Client: Which surface does this nanobody cover on its target, a STAS/SEC14 domain-containing protein from Flavobacteriaceae?

The target sequence is MSKKVDLEFGSVEFYDSFAVGVINEGVDLKSCENKYLLNTFENEYKNKPFGFISNRIHSYSVDPTVYKETSELKNLVAIAVVMSNPVQRLSVEIEKLFFDKPFEYFMDLEEAKNWIKTRVQ

The starting nanobody is QVQLQESGGGLVQAGGSLRLSCAASGTISSTEFMGWYRQAPGKEREFVATITGPDSTWYADSVKGRFTISRDNAKNTVYLQMNSLKPEDTAVYYCAVFRYLGGNRFYWGQGTQVTVSS

Predicted starting complex, target first:
Amino acid sequence: MSKKVDLEFGSVEFYDSFAVGVINEGVDLKSCENKYLLNTFENEYKNKPFGFISNRIHSYSVDPTVYKETSELKNLVAIAVVMSNPVQRLSVEIEKLFFDKPFEYFMDLEEAKNWIKTRVQ
Amino acid sequence: QVQLQESGGGLVQAGGSLRLSCAASGTISSTEFMGWYRQAPGKEREFVATITGPDSTWYADSVKGRFTISRDNAKNTVYLQMNSLKPEDTAVYYCAVFRYLGGNRFYWGQGTQVTVSS
């Protein structure tokens, strides 16, 4: 069972213990967009531990330093990134540097969901 | 637009040291990440080290404590000091600039070969 929320720059599908986000083609995700996304997580999960899956089916950019802000959300316990193209790995590795909790990348969404579930237990 | 030239590679015995340099010939903004990647034969290119902002440094787990990245902003140059080298460090080392604003982009140097013999 999941709930989907549309944002100006993407969408988030909320499951019981994790969310799956899809950011629109061509977005530059910076602090402003990230804060809106984090607020959406807080509204849905409150203080419940959860993981986040970034499903990268569109081409967009992320200011890697926003992950410092993301790390401050105490009940977000892990991030998984699902890449649609192996070349994305190099930039995702830079993003990983700024998140101080478990962060992994995958080529398969179901694999990412399984991994995230192990982190939130 | 940005051109990168590596130097300092070579052949060295295990346990030895090398220092790589990368000079940039274009404009590097303060919001870009300069760093080092490497590619061993038959493997994918992998992250080694980057230096960001006011000298914040980041390393791959496999090189932490052995490699040190530094930057000379006046010369638009980054350095990689590689100590306690191991045969598994053998690779072509690439200098890179990563730019995220306006779409993720990497600018790569030509690469410099590092070979560590046992």
């Amino acid at each position: 069972m999941s709930k989907k929320v549309d944002l100006e720059f993407g969408s988030v599908e909320f499951y019981d213990s994790f969310a799956v986000g899809v950011i629109n083609e061509g977005v530059d995700l910076k602090s402003c967009e990230n804060k809106y996304l984090l607020n959406t997580f807080e509204n849905e999960y409150k203080n419940k531990p959860f993981g986040f899956i970034s499903n990268r089916i569109h081409s967009y950019s992320v200011d890697p330093t926003v992950y410092k802000e993301t790390s401050e959300l105490k009940n977000l316990v892990a991030i998984a990134v699902v890449m649609s193209n192996p070349v994305q790995r190099l930039s995702v590795e830079i993003e990983k540097l700024f998140f101080d909790k478990p962060f992994e990348y995958f080529m398969d969404l179901e694999e990412a969901k399984n991994w995230i579930k192990t982190r939130v237990q | 637009q940005v051109q990168l030239q590596e130097s300092g590679g070579g052949l060295v015995q295990a346990g030895g040291s090398l220092r790589l340099s990368c000079a940039a010939s274009g404009t590097i903004s303060s919001t870009e990440f300069m760093g080092w990647y490497r590619q061993a034969p038959g493997k994918e290119r992998e992250f080694v080290a980057t230096i960001t902002g006011p000298d914040s440094t980041w390393y791959a787990d496999s090189v932490k404590g052995r490699f040190t990245i530094s930057r000379d902003n006046a010369k638009n140059t980054v350095y990689l000091q590689m100590n306690s080298l191991k045969p598994e460090d053998t690779a072509v080392y690439y200098c890179a600039v990563f730019r995220y604003l306006g779409g993720n982009r990497f600018y790569w140097g030509q690469g410099t070969q590092v070979t560590v013999s046992s």

Consultant: It covers a largely hydrophobic helical patch formed by the target's L90, S91, I94, L97 and F98, along with the neighbouring stretch from S61 to P64. The target's D28 and R89 offer polar contacts. Numbering runs sequentially along each chain, with no antibody scheme, and both chains have an F98. Every structure and every effect on binding here is computed, not measured.

Client: Is there any binding penalty from Y100->F in the binder's CDR3?

Consultant: Yes, a large predicted penalty. Y100 lies against the target's V62, D63 and P64 and makes a backbone hydrogen bond to S61. This candidate has no reliable placement, and the starting contacts don't explain why losing only a hydroxyl costs so much.

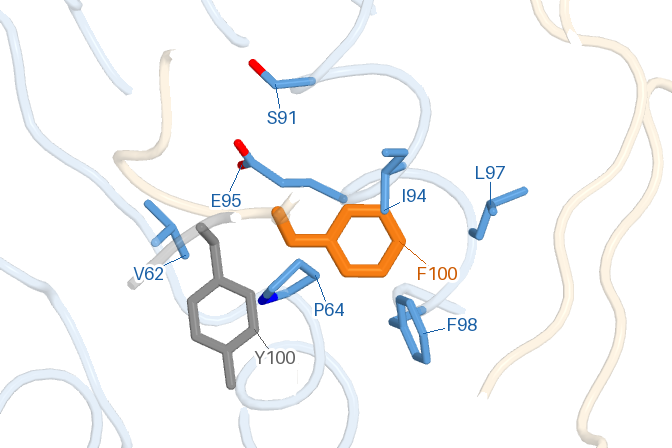
Y100->F overlaid on the earlier pose near target V62 and P64, with the old side chain gray, the new one orange and target residues blue. Each close-up shows one of several predicted models, with close polar atoms joined by dashes; some don't hold up in repeat predictions, and the text doesn't count them.

Client: What do you predict for complex formation with N104->Y and F106->N, both in CDR3?

Consultant: It is predicted to be strongly disfavoured. N104 hydrogen-bonds to the target's S91, while F106 covers L90, S91 and I94. The new pose is uncertain. Exchanging polar and aromatic character may mismatch both sites, but neither mutation can be blamed alone.

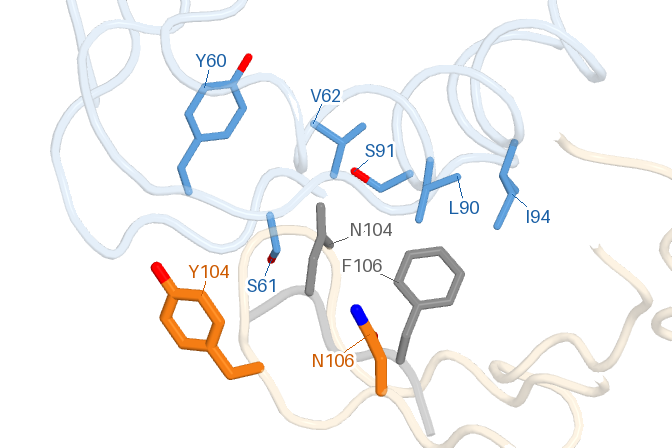
N104->Y and F106->N overlaid on the earlier pose, with target L90, S91 and I94.

Client: Will the target be bound less tightly after the binder's F33->Q and F98->L?

Consultant: Yes, much less tightly, by prediction. F33 in CDR1 meets the target's P64, I94 and F98, and the binder's F98 in CDR3 meets S91 and I94. No dependable pose emerges, plausibly because two rings around the hydrophobic I94 disappear together.

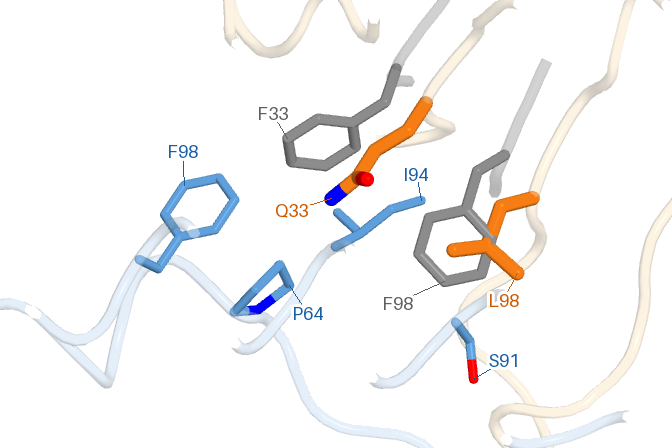
F33->Q and F98->L with target P64, S91, I94 and F98.

Client: Does F98->L with G102->D in CDR3 leave binding better or worse than the running best?

Consultant: Worse, in the model. L98 still reaches the target's S91 and I94, but D102 loses glycine's backbone hydrogen bond to D28. The binder's N104 gains a bond to the backbone of target V62. Either the smaller leucine or an acid introduced near D28 could be responsible.

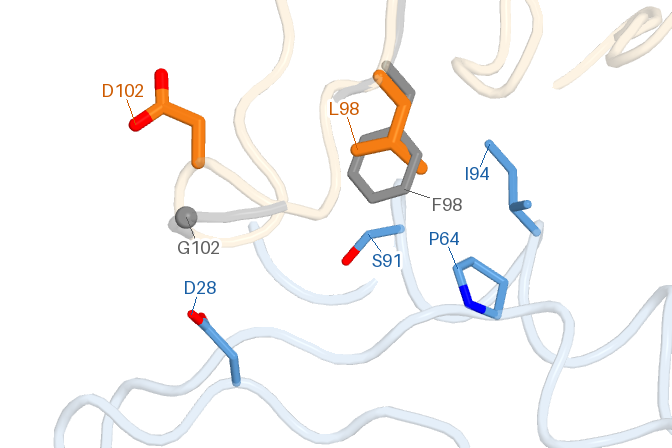
F98->L and G102->D with target D28, S91 and I94.

Client: Give me a call on F33->G: keep, cut, or indifferent?

Consultant: Cut; predicted binding worsens sharply, and the pose becomes unclear. Glycine leaves nothing to bridge the target's P64, I94 and F98, and it may also loosen CDR1. As a lone mutation, it suggests that this ring matters.

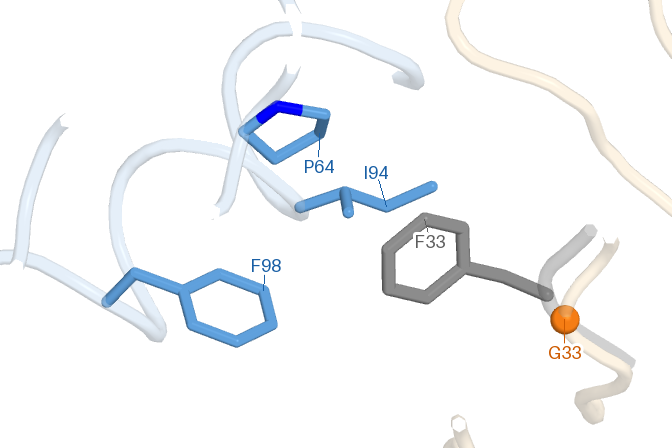
F33->G overlaid on the earlier pose, with target P64, I94 and F98.

Client: Does the binder with F98->Y and F106->Y hold on more tightly?

Consultant: Seemingly not; its predicted grip loosens greatly, with no trustworthy pose. Both phenylalanines lie against the target's S91 and I94. Added hydroxyls may crowd that patch or be buried without partners, though I can't separate their effects.

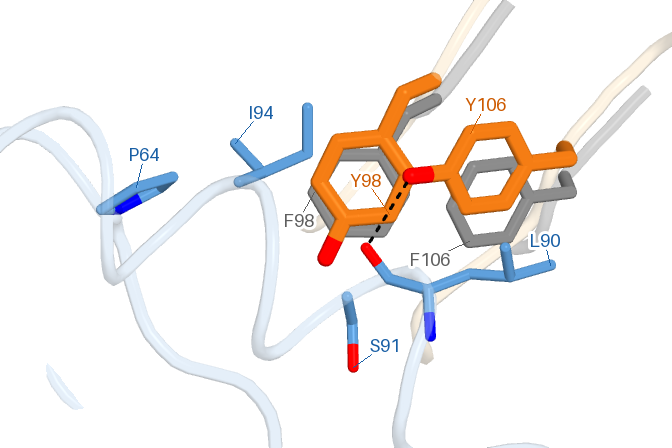
F98->Y and F106->Y with target L90, S91 and I94.

Client: Any binding penalty from W58->Y in CDR2?

Consultant: None; it's a predicted bonus, and this candidate becomes the running best. Tyrosine touches the target's L97 and F98 just as tryptophan does. In CDR3, the backbone hydrogen bond to target S61 passes from Y100 to G103. These contacts don't clearly explain the gain.

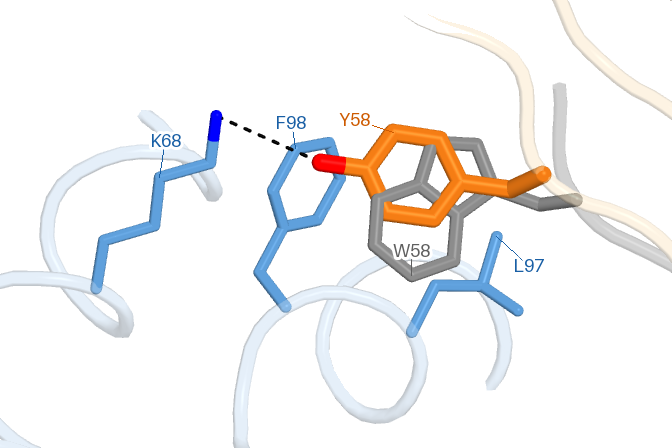
W58->Y with target K68, L97 and F98.

Client: With Y58 in place, what does G102->D alone do to complex formation?

Consultant: It is predicted to leave it about unaffected, so G102 stays. The bond to target D28 goes, as do G103's bond to S61 and the contacts of the binder's L101 and T52. Possibly in compensation, Y100 reaches target V62 and N104 bonds to the backbone of Y60. This points toward F98->L as the cost in the earlier pair, although the background differs.

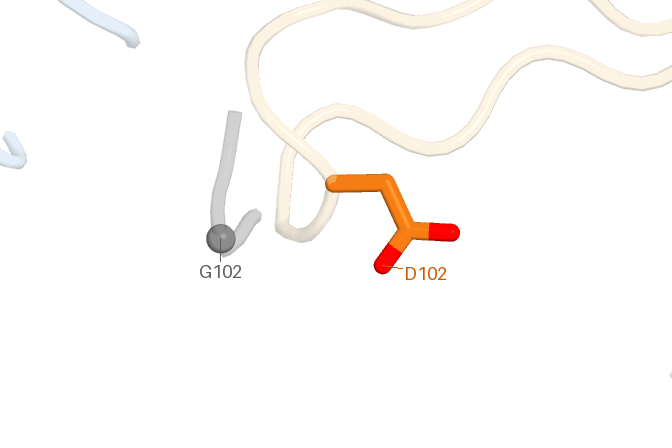
G102->D with the old binder overlaid on the new pose and no target residue close enough to draw.

Client: Will the target be bound less tightly after F98->N and Y100->V in CDR3?

Consultant: Yes, far less tightly is the expectation, and the binder can't be placed with confidence. Polar asparagine replaces the ring against the target's S91 and I94, while short valine replaces the ring over D63 and P64. Either could strip away useful packing.

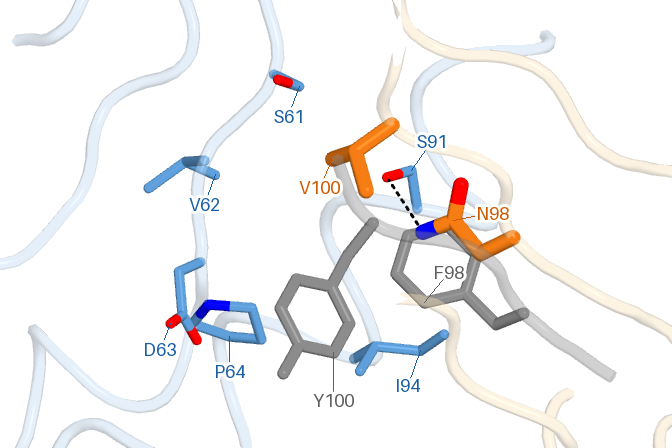
F98->N and Y100->V with target D63, P64, S91 and I94.

Client: Tell me whether F106->H leaves binding better or worse than the running best.

Consultant: Much worse, as modelled. Phenylalanine covers the target's L90, S91 and I94, whereas histidine only grazes S91. The pose shifts: Y100 leaves target P64 for K30 and V62, L101 and G102 release D28, and framework Y37 bonds to the backbone of L90. A smaller, more polar ring probably suits this hydrophobic patch poorly.

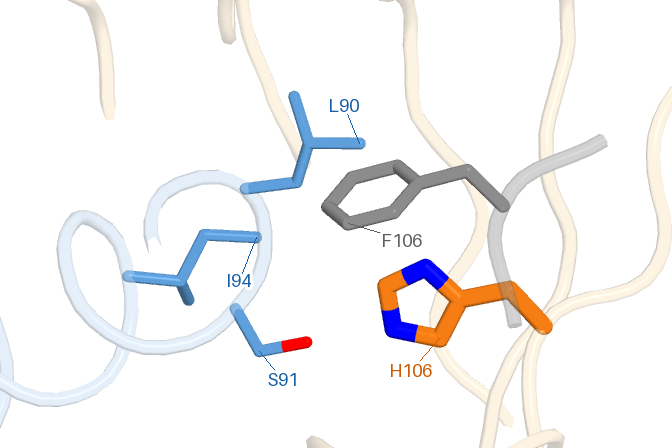
F106->H with target L90, S91 and I94.

Client: Keep, cut, or indifferent on Y100->A?

Consultant: Cut; computed binding falls steeply, and no convincing pose remains. A methyl group presumably cannot replace the broad ring lying over the target's D63 and P64.

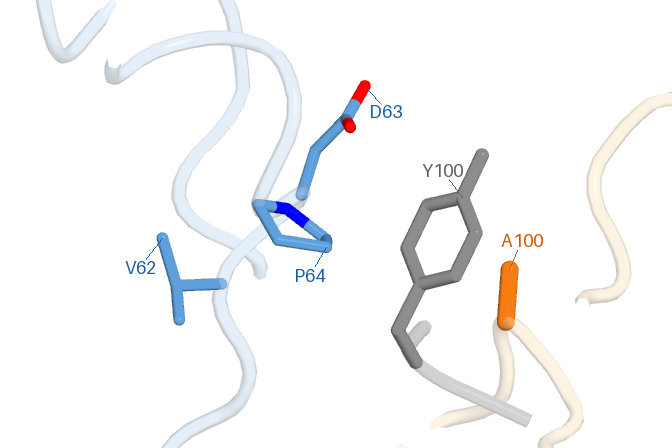
Y100->A overlaid on the earlier pose, with target V62, D63 and P64.

Client: Does the candidate with E32->D in CDR1 and T52->F in CDR2 hold on more tightly?

Consultant: Seemingly yes, by prediction, and both mutations enter the running best. Position 32 has no steady target contact either way. T52 touches the target's F98, whereas F52 rests against T65. The binder's Y100 regains V62 and its backbone bond to S61 and adds a hydrogen bond to D63, while L101 and G103 lose their contacts. The new ring is a plausible contributor, but neither mutation is isolated.

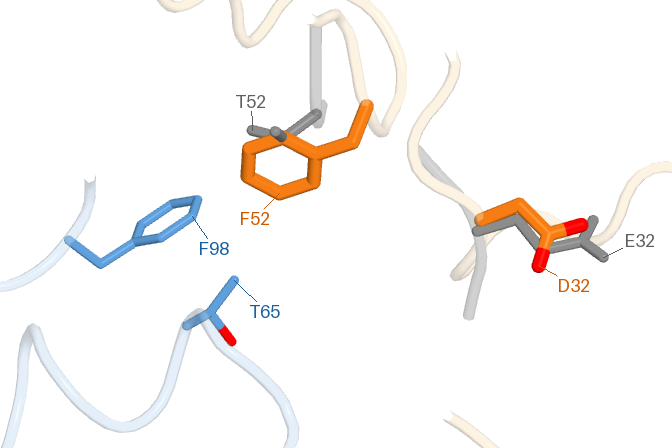
E32->D and T52->F with target T65 and F98.

Client: Any binding penalty from Y100->F on this background?

Consultant: Yes, a predicted penalty, though milder than before. F100 keeps the backbone bond to target S61 and still covers D63 and P64. It loses V62 and the hydrogen bond to D63, which suggests that a plain phenyl ring engages too little of this surface.

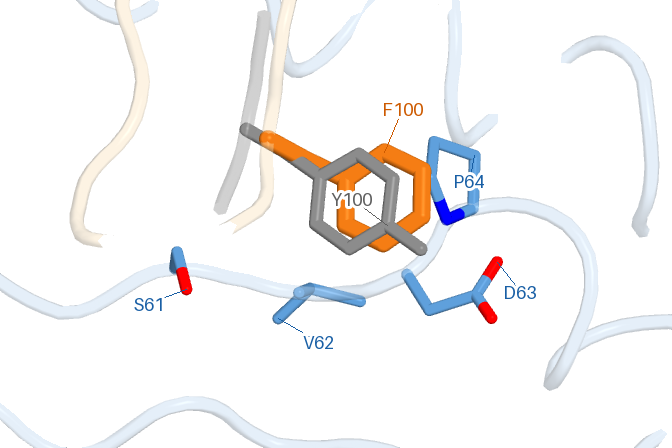
Y100->F with target S61, V62, D63 and P64.

Client: How would Y100->W affect complex formation?

Consultant: It is predicted to be favoured, making this the running best. Tryptophan also lacks the hydrogen bond to target D63, but it keeps the backbone bond to S61 and spreads across K30, S61, V62, D63 and P64. The binder's L101 returns to D28. Wider coverage seems to outweigh the lost hydroxyl.

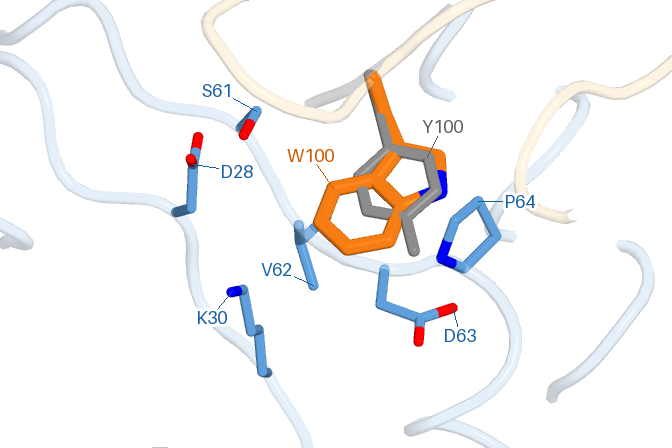
Y100->W with target K30, S61, V62, D63 and P64.

Client: Will the target be bound less tightly after Y58->D?

Consultant: No, about equally tightly in the model, so Y58 stays. Aspartate keeps the contact with target L97 but loses F98, which the binder's F52 picks up on leaving T65. Y37 gains a bond to the backbone of target L90, and W100 loses its packing against S61. With a neighbour apparently able to fill in, position 58 need not be aromatic.

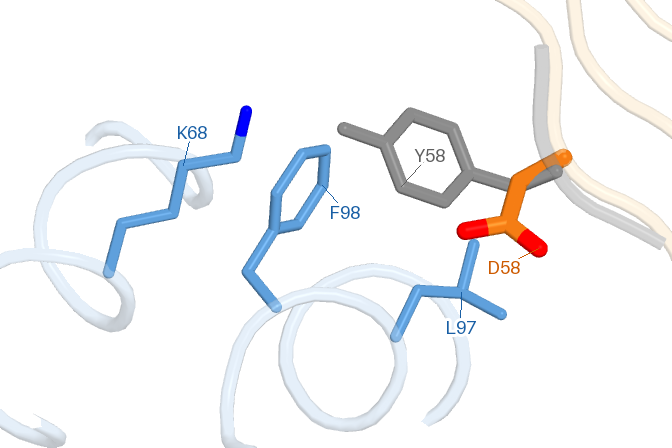
Y58->D with target K68, L97 and F98.

Client: Is binding better or worse than the running best with L101->P in CDR3?

Consultant: Neither; predicted binding looks about equal, and L101 stays. Leucine leans on the target's D28, while proline only brushes it and W100 takes up that contact. Leucine against an acidic side chain probably contributes little to begin with.

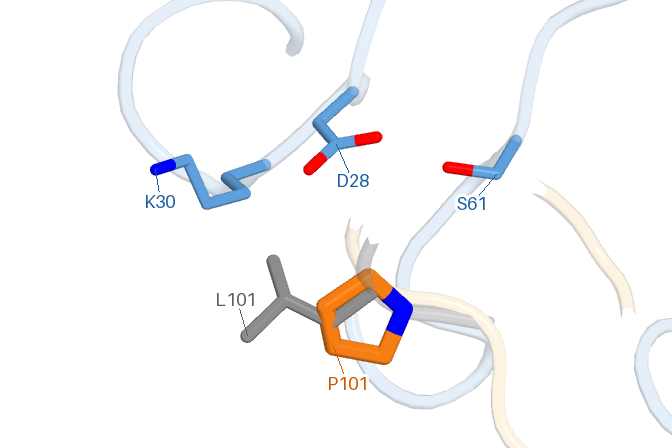
L101->P with target D28, K30 and S61.

Client: Which design comes out best overall?

Consultant: The one carrying E32->D, T52->F, W58->Y and Y100->W. It is predicted to bind far better than the start, with a confidently modelled interface.

Its sequence is QVQLQESGGGLVQAGGSLRLSCAASGTISSTDFMGWYRQAPGKEREFVATIFGPDSTYYADSVKGRFTISRDNAKNTVYLQMNSLKPEDTAVYYCAVFRWLGGNRFYWGQGTQVTVSS

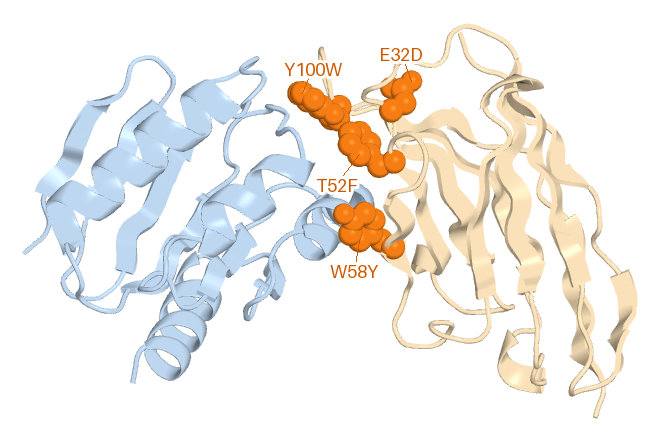
The final complex, with the target pale blue, the binder pale orange and the side chains that differ from the start as orange spheres.

Client: So what does this target want from a binder?

Consultant: The predictions favor phenylalanines at binder positions 33, 98 and 106, surrounding the target's I94. The evidence is most direct for 33 and 106, since 98 only changes alongside other mutations. Position 100 wants a broad aromatic over the target's S61 to P64, with tryptophan ahead of tyrosine and tyrosine ahead of phenylalanine.

In CDR2, they favor tyrosine over tryptophan at 58, and F52 in company with D32. Positions 58, 101 and 102 each tolerate a very different side chain. The binder's N104 hydrogen-bonds to target S91. Its framework adds Y37 and W108 against L90, F47 against L97, and a salt bridge from E44 and a backbone bond from R45 to R89, though no candidate changes these framework residues.

Avoid shrinking the side chains at 33 or 100, and avoid making the rings around the target's I94 smaller or more polar.